Substitutions in a nanobody against a bacterial chemotaxis protein

Target chemotaxis protein: MSKDSKTLLVGIFDQLRVLRATVAELESVAEIEVDALRGRQTVDVDDSIHLSFMKLQDQIGEMEETLATIAEATGEIPKL

Starting nanobody: QVQLQESGGGLVAAGGSLRLSCAASGNISYLALMGWYRQAPGKERELVASIFRSGKAKYADSVKGRFTISRDNAKNTVYLAMASLKPEDTAVYYCAALENLAARLGKRDRDDYEYWGQGTQVTVSS

Backbone model:
């Protein structure tokens, strides 16, 4: 292992974590804007948007899990 | 802050079964990894099983095939179903949780974001 390798892993983890948190914030804002469309079939739109944000967050989380598995295999982190 | 509360421990005969539960509460937004550790008297704490938020699980060789870890992300709860229990499984079982997988690298986050429960005793009589 080199210092560069550990630094890159830390950086990627940090970026993924921040991205996941930012997506959660965007969902909160988007739900407020969908509520402003109230008075029609906003429930279906709300459910679709929520499911899409959940999927996006899950995909980012799986990237973090994959990165952790790679880091474990290279010896950069201890067994998970 | 995050609190972990274990339940389900007790005394059981060899060959029996137990199911441990651990609920996380407090100011939690995301638990990337949850798991179970155990410590027998005079021994070091060891990993028993861990599970990612995705449901991917890992097991210590000593429990593989007998124990099953699962989690309910909506309740921030992790479970350990223990079957075919042996006297060697006697230990205090601790729940653990991790919010940020980068913590295993020892930085990026402010510190140890591993949370631990108080432990629940499991005693397997012969």
């Amino acid at each position: 292992m080199s210092k560069d390798s550990k630094t890159l892993l830390v950086g990627i983890f940090d970026q993924l974590r921040v991205l996941r948190a930012t997506v959660a914030e965007l969902e909160s804002v988007a739900e407020i804007e969908v509520d402003a469309l109230r008075g029609r079939q906003t429930v279906d739109v709300d459910d679709s948007i929520h499911l899409s944000f959940m999927k996006l967050q899950d995909q980012i989380g799986e990237m973090e899990e994959t990165l952790a598995t790679i880091a474990e295999a290279t010896g950069e982190i201890p067994k998970l | 802050q995050v609190q972990l509360q274990e339940s389900g421990g007790g005394l059981v005969a060899a060959g029996g079964s137990l199911r441990l539960s651990c609920a996380a509460s407090g100011n939690i937004s995301y638990l990337a990894l949850m798991g179970w550790y155990r410590q027998a008297p005079g021994k070091e704490r060891e990993l028993v099983a861990s599970i990612f938020r995705s449901g991917k699980a890992k097991y210590a060789d000593s429990v593989k095939g007998r124990f099953t870890i699962s989690r309910d992300n909506a309740k921030n709860t992790v479970y350990l179903a223990m079957a075919s229990l042996k006297p060697e499984d006697t230990a205090v079982y601790y729940c653990a949780a991790l919010e940020n997988l980068a913590a295993r690298l020892g930085k990026r986050d402010r510190d140890d974001y591993e949370y631990w429960g108080q432990g629940t005793q499991v005693t397997v009589s012969s």

The site on the target includes a helical stretch from K6 to R20, another from Q57 to E72, and the loop from E76 to L80. Residues are numbered sequentially along each chain, not by an antibody scheme. All structures and effects here come from computation, and none has been measured. Each variant is built on and compared with the reference, the best design so far, which at first is the starting nanobody. Substitutions are always in the binder.

1. Q: In CDR3, L105 packs against target L9, V10, F13, E76 and I77. Does L105→I leave predicted binding unchanged? A: Yes, essentially, and the reference stays. Isoleucine gives up target E76, reaches K6 and keeps the rest. This largely hydrophobic patch seems to accept either shape.

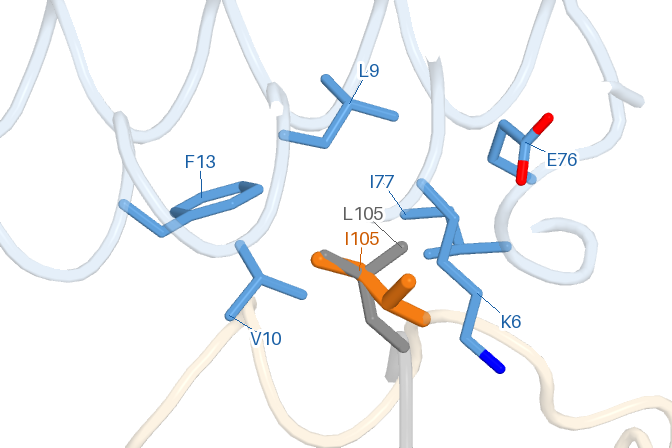
L105→I beside target K6, L9, V10, F13, E76 and I77, with the old side chain gray, the new one orange and target residues blue. Throughout, dashed lines are the polar contacts of just the one model drawn; some don't hold up in repeat predictions, and the text doesn't count them.

2. Q: L33 in CDR1 rests on target L80, K56 in CDR2 grazes target E65, and L101 in CDR3 packs against target F13, E64, E65 and A68. In what direction, if any, would L33→K, K56→R and L101→R move predicted binding? A: Sharply downward. No reliable bound arrangement emerges. Putting charges where leucines met hydrophobic surface is a plausible cause, though the substitutions cannot be separated.

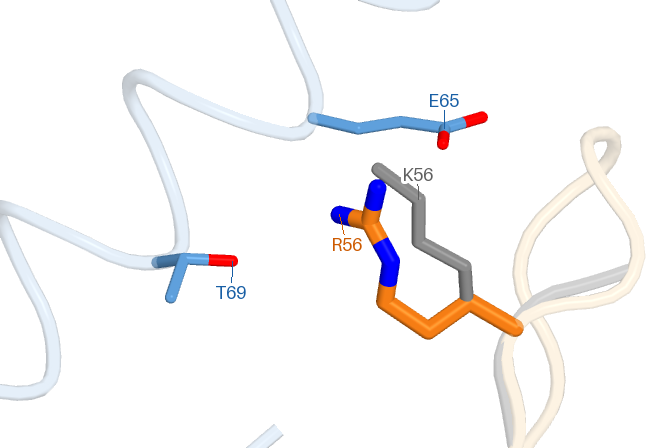
K56→R near target E65 and T69, with the variant laid onto the earlier design's pose.

3. Q: In CDR2, R53 hydrogen-bonds to target E65 through its backbone. Would R53→W be a step backward in predicted binding? A: Yes, binding is expected to worsen, and the complex cannot be modelled with confidence. A backbone bond needs no particular side chain, so the trouble may lie in accommodating the bulky ring.

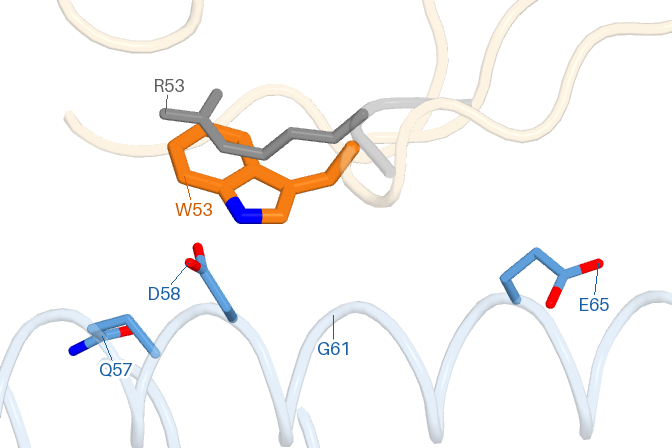
R53→W near target Q57, D58, G61 and E65.

4. Q: In CDR2, S50 brushes target L80, while S54 bonds to target E65 through both backbone and hydroxyl. L101 lies against target F13, E64, E65 and A68. Do S50→R, S54→F and L101→A leave predicted binding unchanged? A: No, it falls steeply, with no dependable pose. Phenylalanine has no hydroxyl to offer and alanine covers far less surface than leucine, but each substitution's share is unknown.

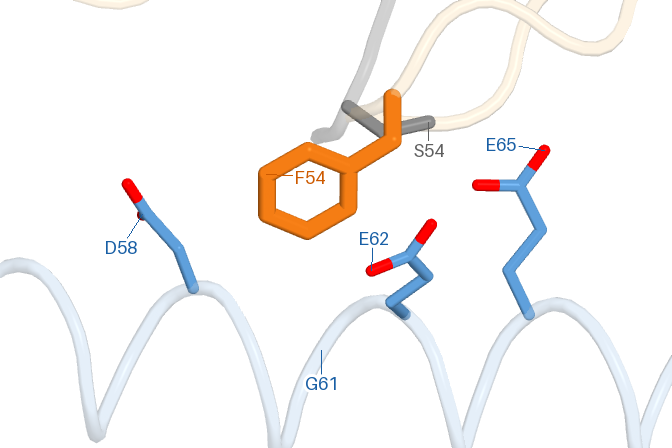
S54→F near target D58, G61, E62 and E65.

5. Q: In CDR3, R104 packs against target I77 and L80 and hydrogen-bonds to the backbone of target K79, while A103 and D109 have no lasting contact. Which way, if any, would A103→S, R104→L and D109→S move predicted binding? A: Upward, and this variant becomes the reference. L104 keeps only target I77, S109 grazes target P78, and S103 stays uninvolved. Binder K58 takes over from L33 in packing on target L80. Leucine may suit the hydrophobic I77, but no substitution can be credited alone.

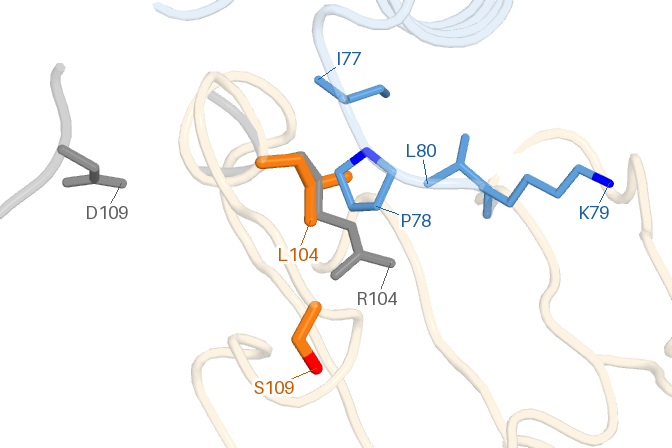
R104→L and D109→S beside target I77, P78, K79 and L80.

6. Q: Y30 in CDR1 lies against target R20, L33 now only brushes target L80, and L105 occupies the patch around target F13. Would Y30→F, L33→S and L105→F set predicted binding back? A: Yes, it worsens. F30 keeps target R20, S33 loses contact, and F105 adds target A71. Binder L104 replaces K58 against target L80. The ring at 105 may be too large, although the other substitutions could be responsible.

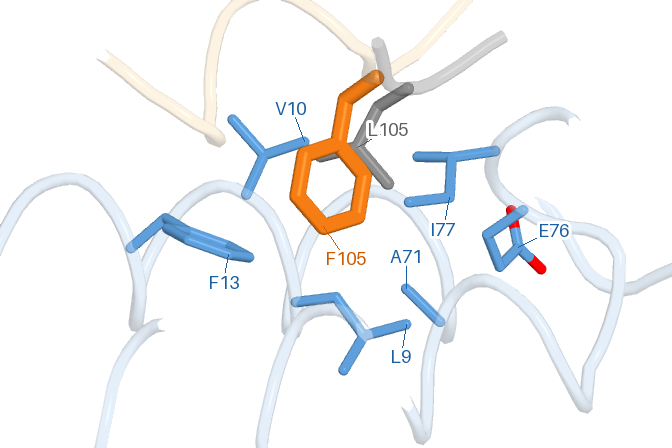
L105→F among target L9, V10, F13, A71, E76 and I77.

7. Q: L105 still touches target L9, V10, F13, E76 and I77. Does L105→Q leave predicted binding unchanged? A: No, it goes down. Glutamine hydrogen-bonds to the backbone of target L9 and keeps V10 and F13, but loses E76 and I77. Binder S50 gains a bond to the target L80 backbone, while L101 leaves target F13 and K58 leaves target L80. The new hydrogen bonds apparently cannot repay the lost packing.

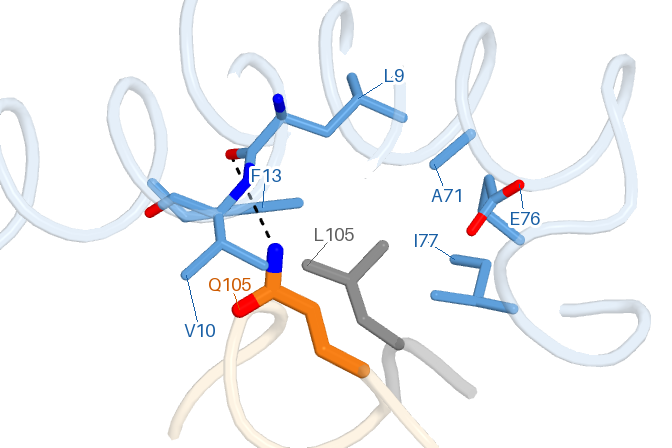
L105→Q among target L9, V10, F13, A71, E76 and I77.

8. Q: R53 has its backbone bond to target E65, and in CDR3, S109 and R110 skim target P78 and K79 respectively. In what direction, if any, would R53→Y, S109→D and R110→N move predicted binding? A: Downward. Y53 and D109 make no stable contact, and N110 grazes target P78. Binder Y30 gains target E64 and F52 gains target A68, but S54 loses its backbone bond to target E65 and L101 its packing there. A loosened hold on E65 may be the cost.

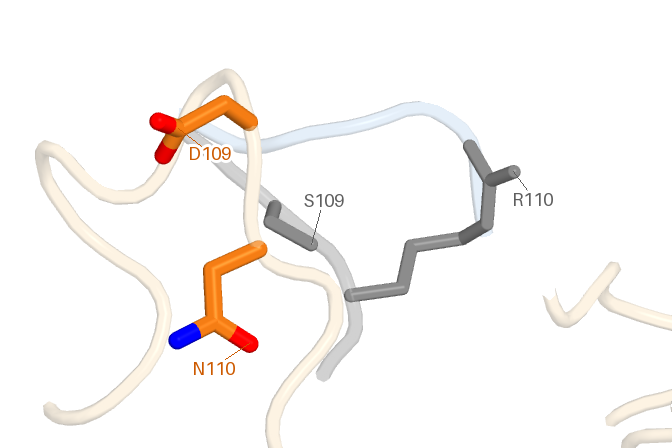
R110→N and S109→D, with the old binder laid onto the new pose and no target residue close enough to draw.

9. Q: Consider again L105, against target L9, V10, F13, E76 and I77. Would L105→V be a step backward for predicted binding? A: No, more like standing still, and the reference is kept. Valine trades target E76 for K6, as isoleucine did. Binder F52, N100 and A102 pick up target A68, D14 and V10 respectively, while L101 loses target E65. A smaller aliphatic side chain seems sufficient.

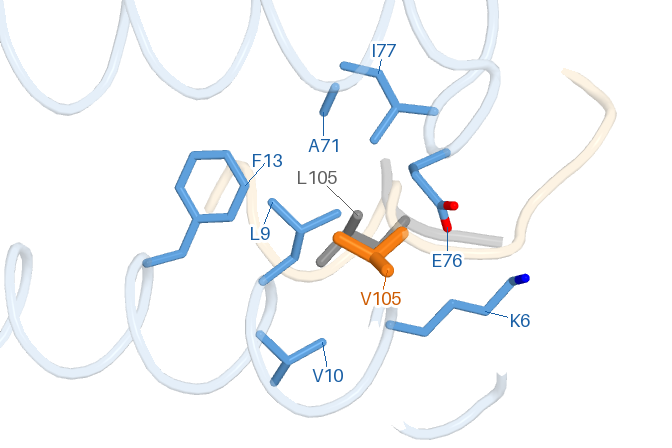
L105→V among target K6, L9, V10, F13, A71, E76 and I77.

10. Q: G106 in CDR3 shares a backbone-to-backbone hydrogen bond with target E76. Does G106→V leave predicted binding unchanged? A: Yes, about unchanged, so glycine stays. V106 makes no lasting contact, but the backbone of binder L105 bonds to target K6, perhaps in compensation.

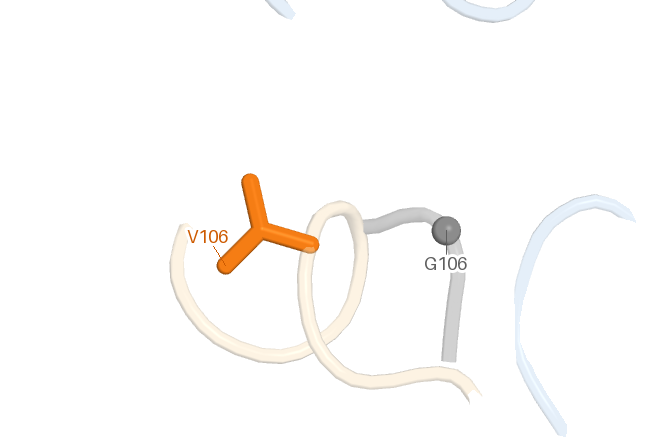
G106→V, with the old binder laid onto the new pose and no target residue near enough to show.

11. Q: The ring of Y30 packs against target R20. Where, if anywhere, would Y30→D move predicted binding? A: Downward. D30 bonds to target R20 through its backbone, without a salt bridge. Binder R53 now lies against that arginine, bringing like charges together. Although F52 gains target A68, the backbone bonds from R53 and S54 to target E65 disappear, as does L101's packing on it. Removing the ring seems to let CDR2 slip.

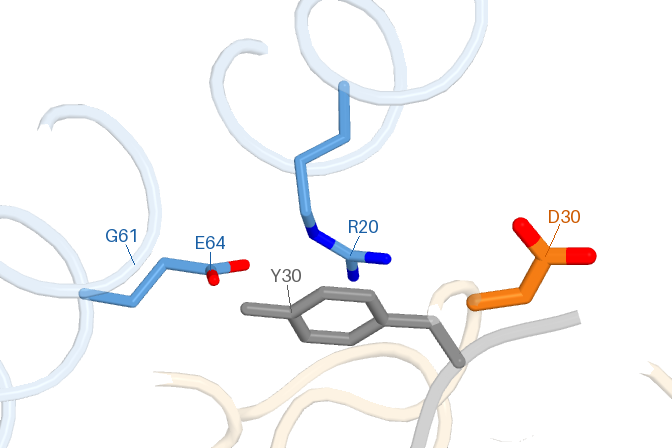
Y30→D near target R20, G61 and E64.

12. Q: R110 makes only glancing contact with target K79. Would R110→G be a step backward in predicted binding? A: No, a step forward, giving a new reference. Glycine has no regular target contact, so the contacts explain little. Removing a positive charge near a lysine may help.

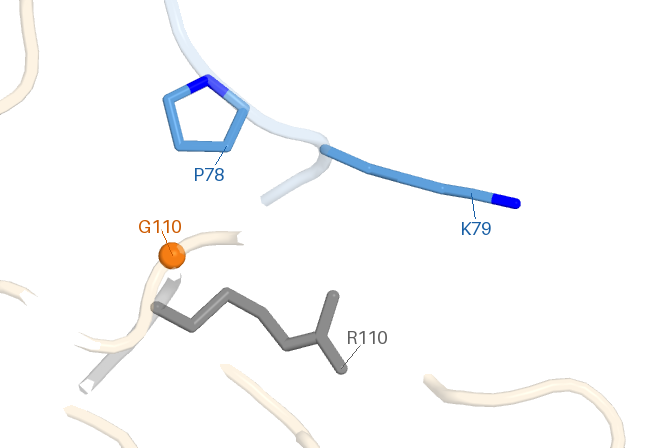
R110→G near target P78 and K79.

13. Q: In CDR3, N100 packs against target R17, S109 grazes target P78, and E114 has no persistent contact. Do N100→D, S109→D and E114→D leave predicted binding unchanged? A: Yes, roughly, and none is carried forward. D100 loses target R17 despite its opposite charge, D109 still grazes P78, and D114 stays clear. Binder L105 also loses target E76. These contacts appear dispensable, unless opposing effects cancel.

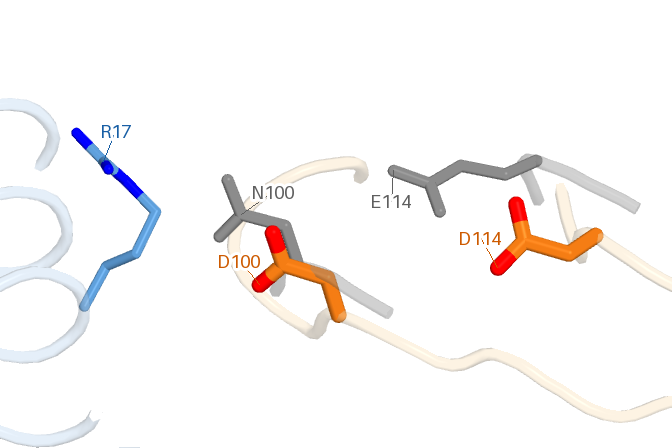
N100→D and E114→D, shown with target R17.

14. Q: Y30 rests on target R20, R53 bonds to target E65, and A102 in CDR3 packs against target F13. In what direction, if any, would Y30→P, R53→E and A102→G move predicted binding? A: Downward. P30 touches target R20 and Q57, and G102 scarcely reaches F13. E53 forms a salt bridge with target R20 but sits near the like-charged D58. Despite new contacts from binder S29, K56 and N100, the backbone bonds of positions 53 and 54 to target E65 are gone. Those losses and the thinner packing may outweigh the bridge.

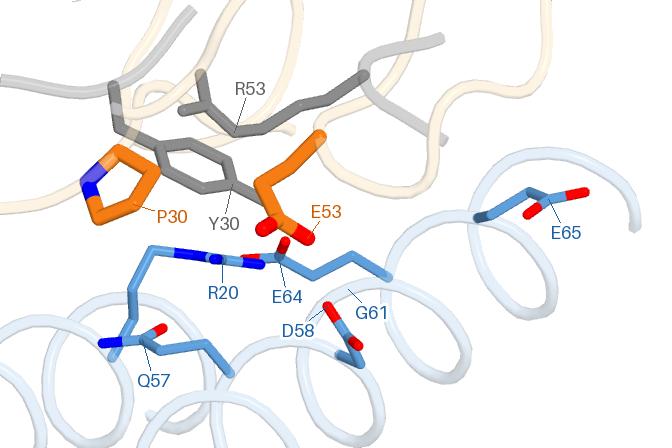
R53→E and Y30→P near target R20, Q57, D58, G61, E64 and E65.

15. Q: D112 in CDR3 has no sustained contact with the target. Would D112→G set predicted binding back? A: No, it improves, and this variant is the new reference. G112 makes no contact either, but binder K56 gains a salt bridge with target E65. The effect is presumably indirect, perhaps through loop flexibility or overall charge.

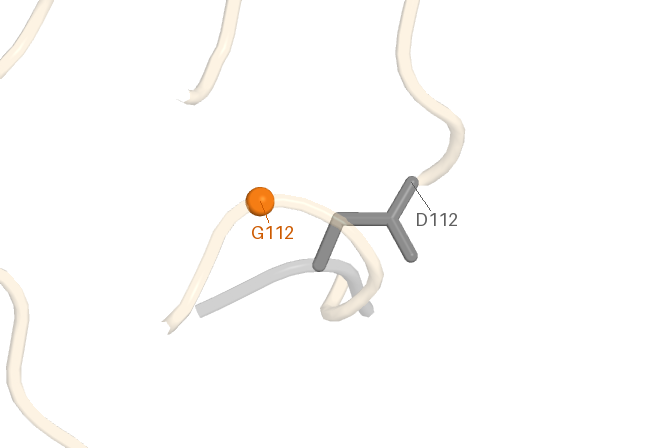
D112→G, with no target residue close enough to draw.

16. Q: R53 bonds to target E65, L101 packs against target F13, E64 and E65, and A102 touches target F13. Do R53→P, L101→M and A102→I leave predicted binding unchanged? A: Yes, more or less, so the reference holds. Proline, lacking a backbone NH, loses the bond. M101 packs on target F13 and A68, and I102 spreads over V10, F13 and D14. Binder Y30 gains a hydrogen bond to target R20, while N100 loses target R17 and L105 loses target F13. Added packing at 102 may offset the losses.

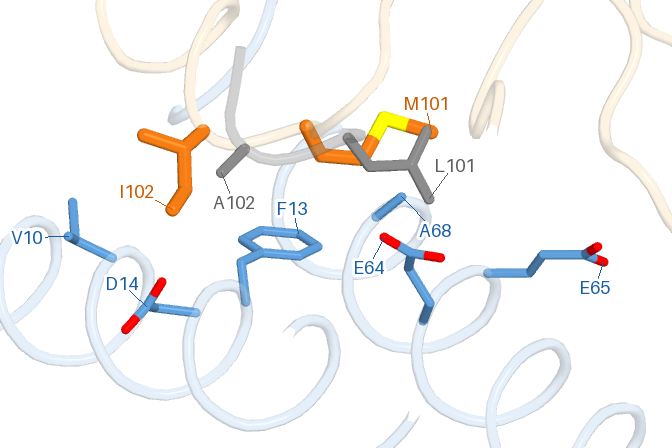
L101→M and A102→I beside target V10, F13, D14, E64, E65 and A68.

17. Q: S50 lies at the edge of contact with target L80. Which way, if any, would S50→R move predicted binding? A: Downward. Arginine does pack against L80, but binder F52 loses target A68 and G106 loses its bond to target E76. The long, charged side chain may nudge the partners out of register.

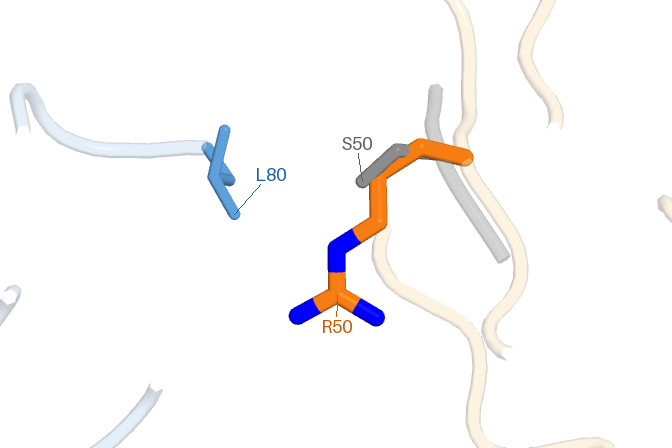
S50→R beside target L80.

18. Q: Y30 packs against target R20, L105 now touches target K6, L9, V10, F13, E76 and I77, and E114 remains out of contact. Would Y30→W, L105→V and E114→D be a step backward for predicted binding? A: No, a step forward, and all are carried into the reference. W30 covers target R20 and Q57, V105 keeps K6, V10, F13 and I77, and D114 stays clear. Binder L33, N100 and A102 gain target L80, D14 and V10 respectively. The broader ring is a plausible contributor, since valine alone was neutral earlier, but it is not tested separately.

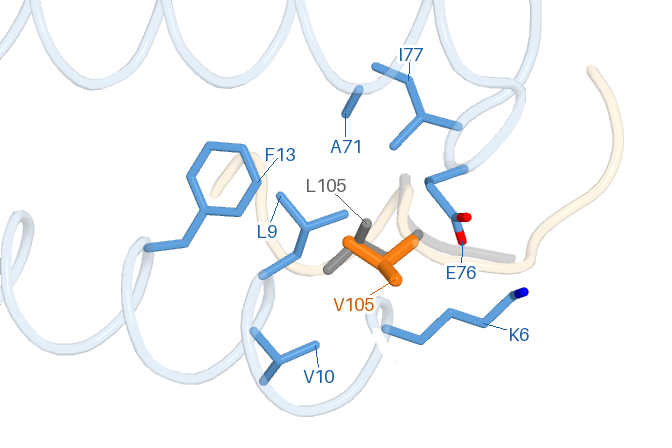
L105→V with target K6, L9, V10, F13, A71, E76 and I77.

19. Q: R53 bonds to target E65, A102 packs against target V10 and F13, and L104 against target I77 and L80. Do R53→Y, A102→T and L104→F leave predicted binding unchanged? A: No, it drops a long way. T102 keeps its partners and F104 adds target P78, but Y53 merely grazes target Q57. Binder E99 and V105 gain target R20 and L9 respectively, while L47 and K58 lose target L80 and S54 loses its backbone bond to target E65. That last loss also accompanied R53→Y in variant 8, making tyrosine a suspect, though never an isolated one.

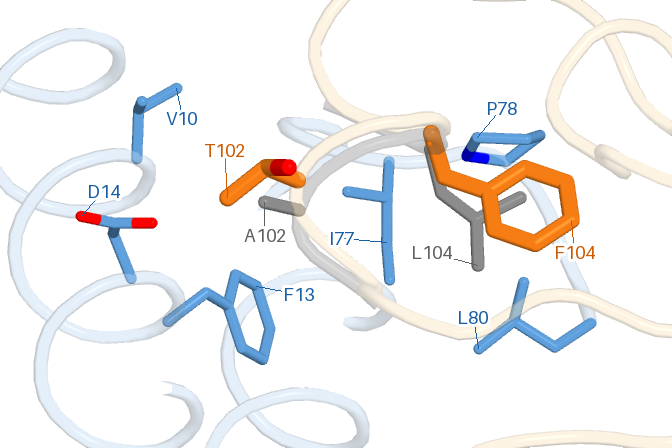
L104→F and A102→T near target V10, F13, D14, I77, P78 and L80.

The best design overall is variant 18, which carries Y30→W, A103→S, R104→L, L105→V, D109→S, R110→G, D112→G and E114→D. Its interface is modelled with confidence, and it is predicted to bind far better than the starting nanobody.

Final nanobody: QVQLQESGGGLVAAGGSLRLSCAASGNISWLALMGWYRQAPGKERELVASIFRSGKAKYADSVKGRFTISRDNAKNTVYLAMASLKPEDTAVYYCAALENLASLVGKRSGDGYDYWGQGTQVTVSS

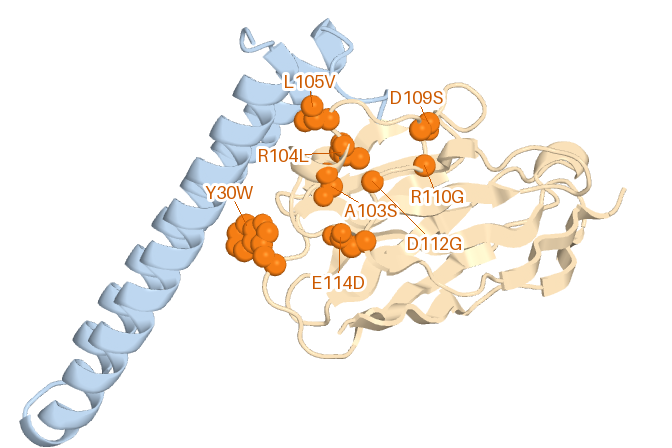
The whole final complex, with the target pale blue, the binder pale orange and side chains that differ from the start as orange spheres.

What does this target want from a binder? The predictions favor hydrophobic CDR3 side chains over target V10, F13 and I77: leucine or perhaps methionine at 101, alanine or perhaps isoleucine at 102, leucine at 104, and valine, leucine or isoleucine at 105. They favor an aromatic ring at 30 against target R20, and glycine at 110 and 112, away from the main contacts. In CDR2, the favored arrangement has R53 and S54 hydrogen-bonding to target E65 and K58 pairing with target E72. Binder L33, L47, F52, K58 and L104 gather around target L80, with a small serine at 50 nearby.

The predictions argue against glutamine at 105, aspartate at 30, arginine at 50 and tryptophan at 53. Tyrosine at 53, phenylalanine at 54, and arginine or alanine at 101 are also suspect, though seen only in combination. A new hydrogen bond or salt bridge is not expected to help much when it comes at the price of the packing around target F13 or the hold on target E65.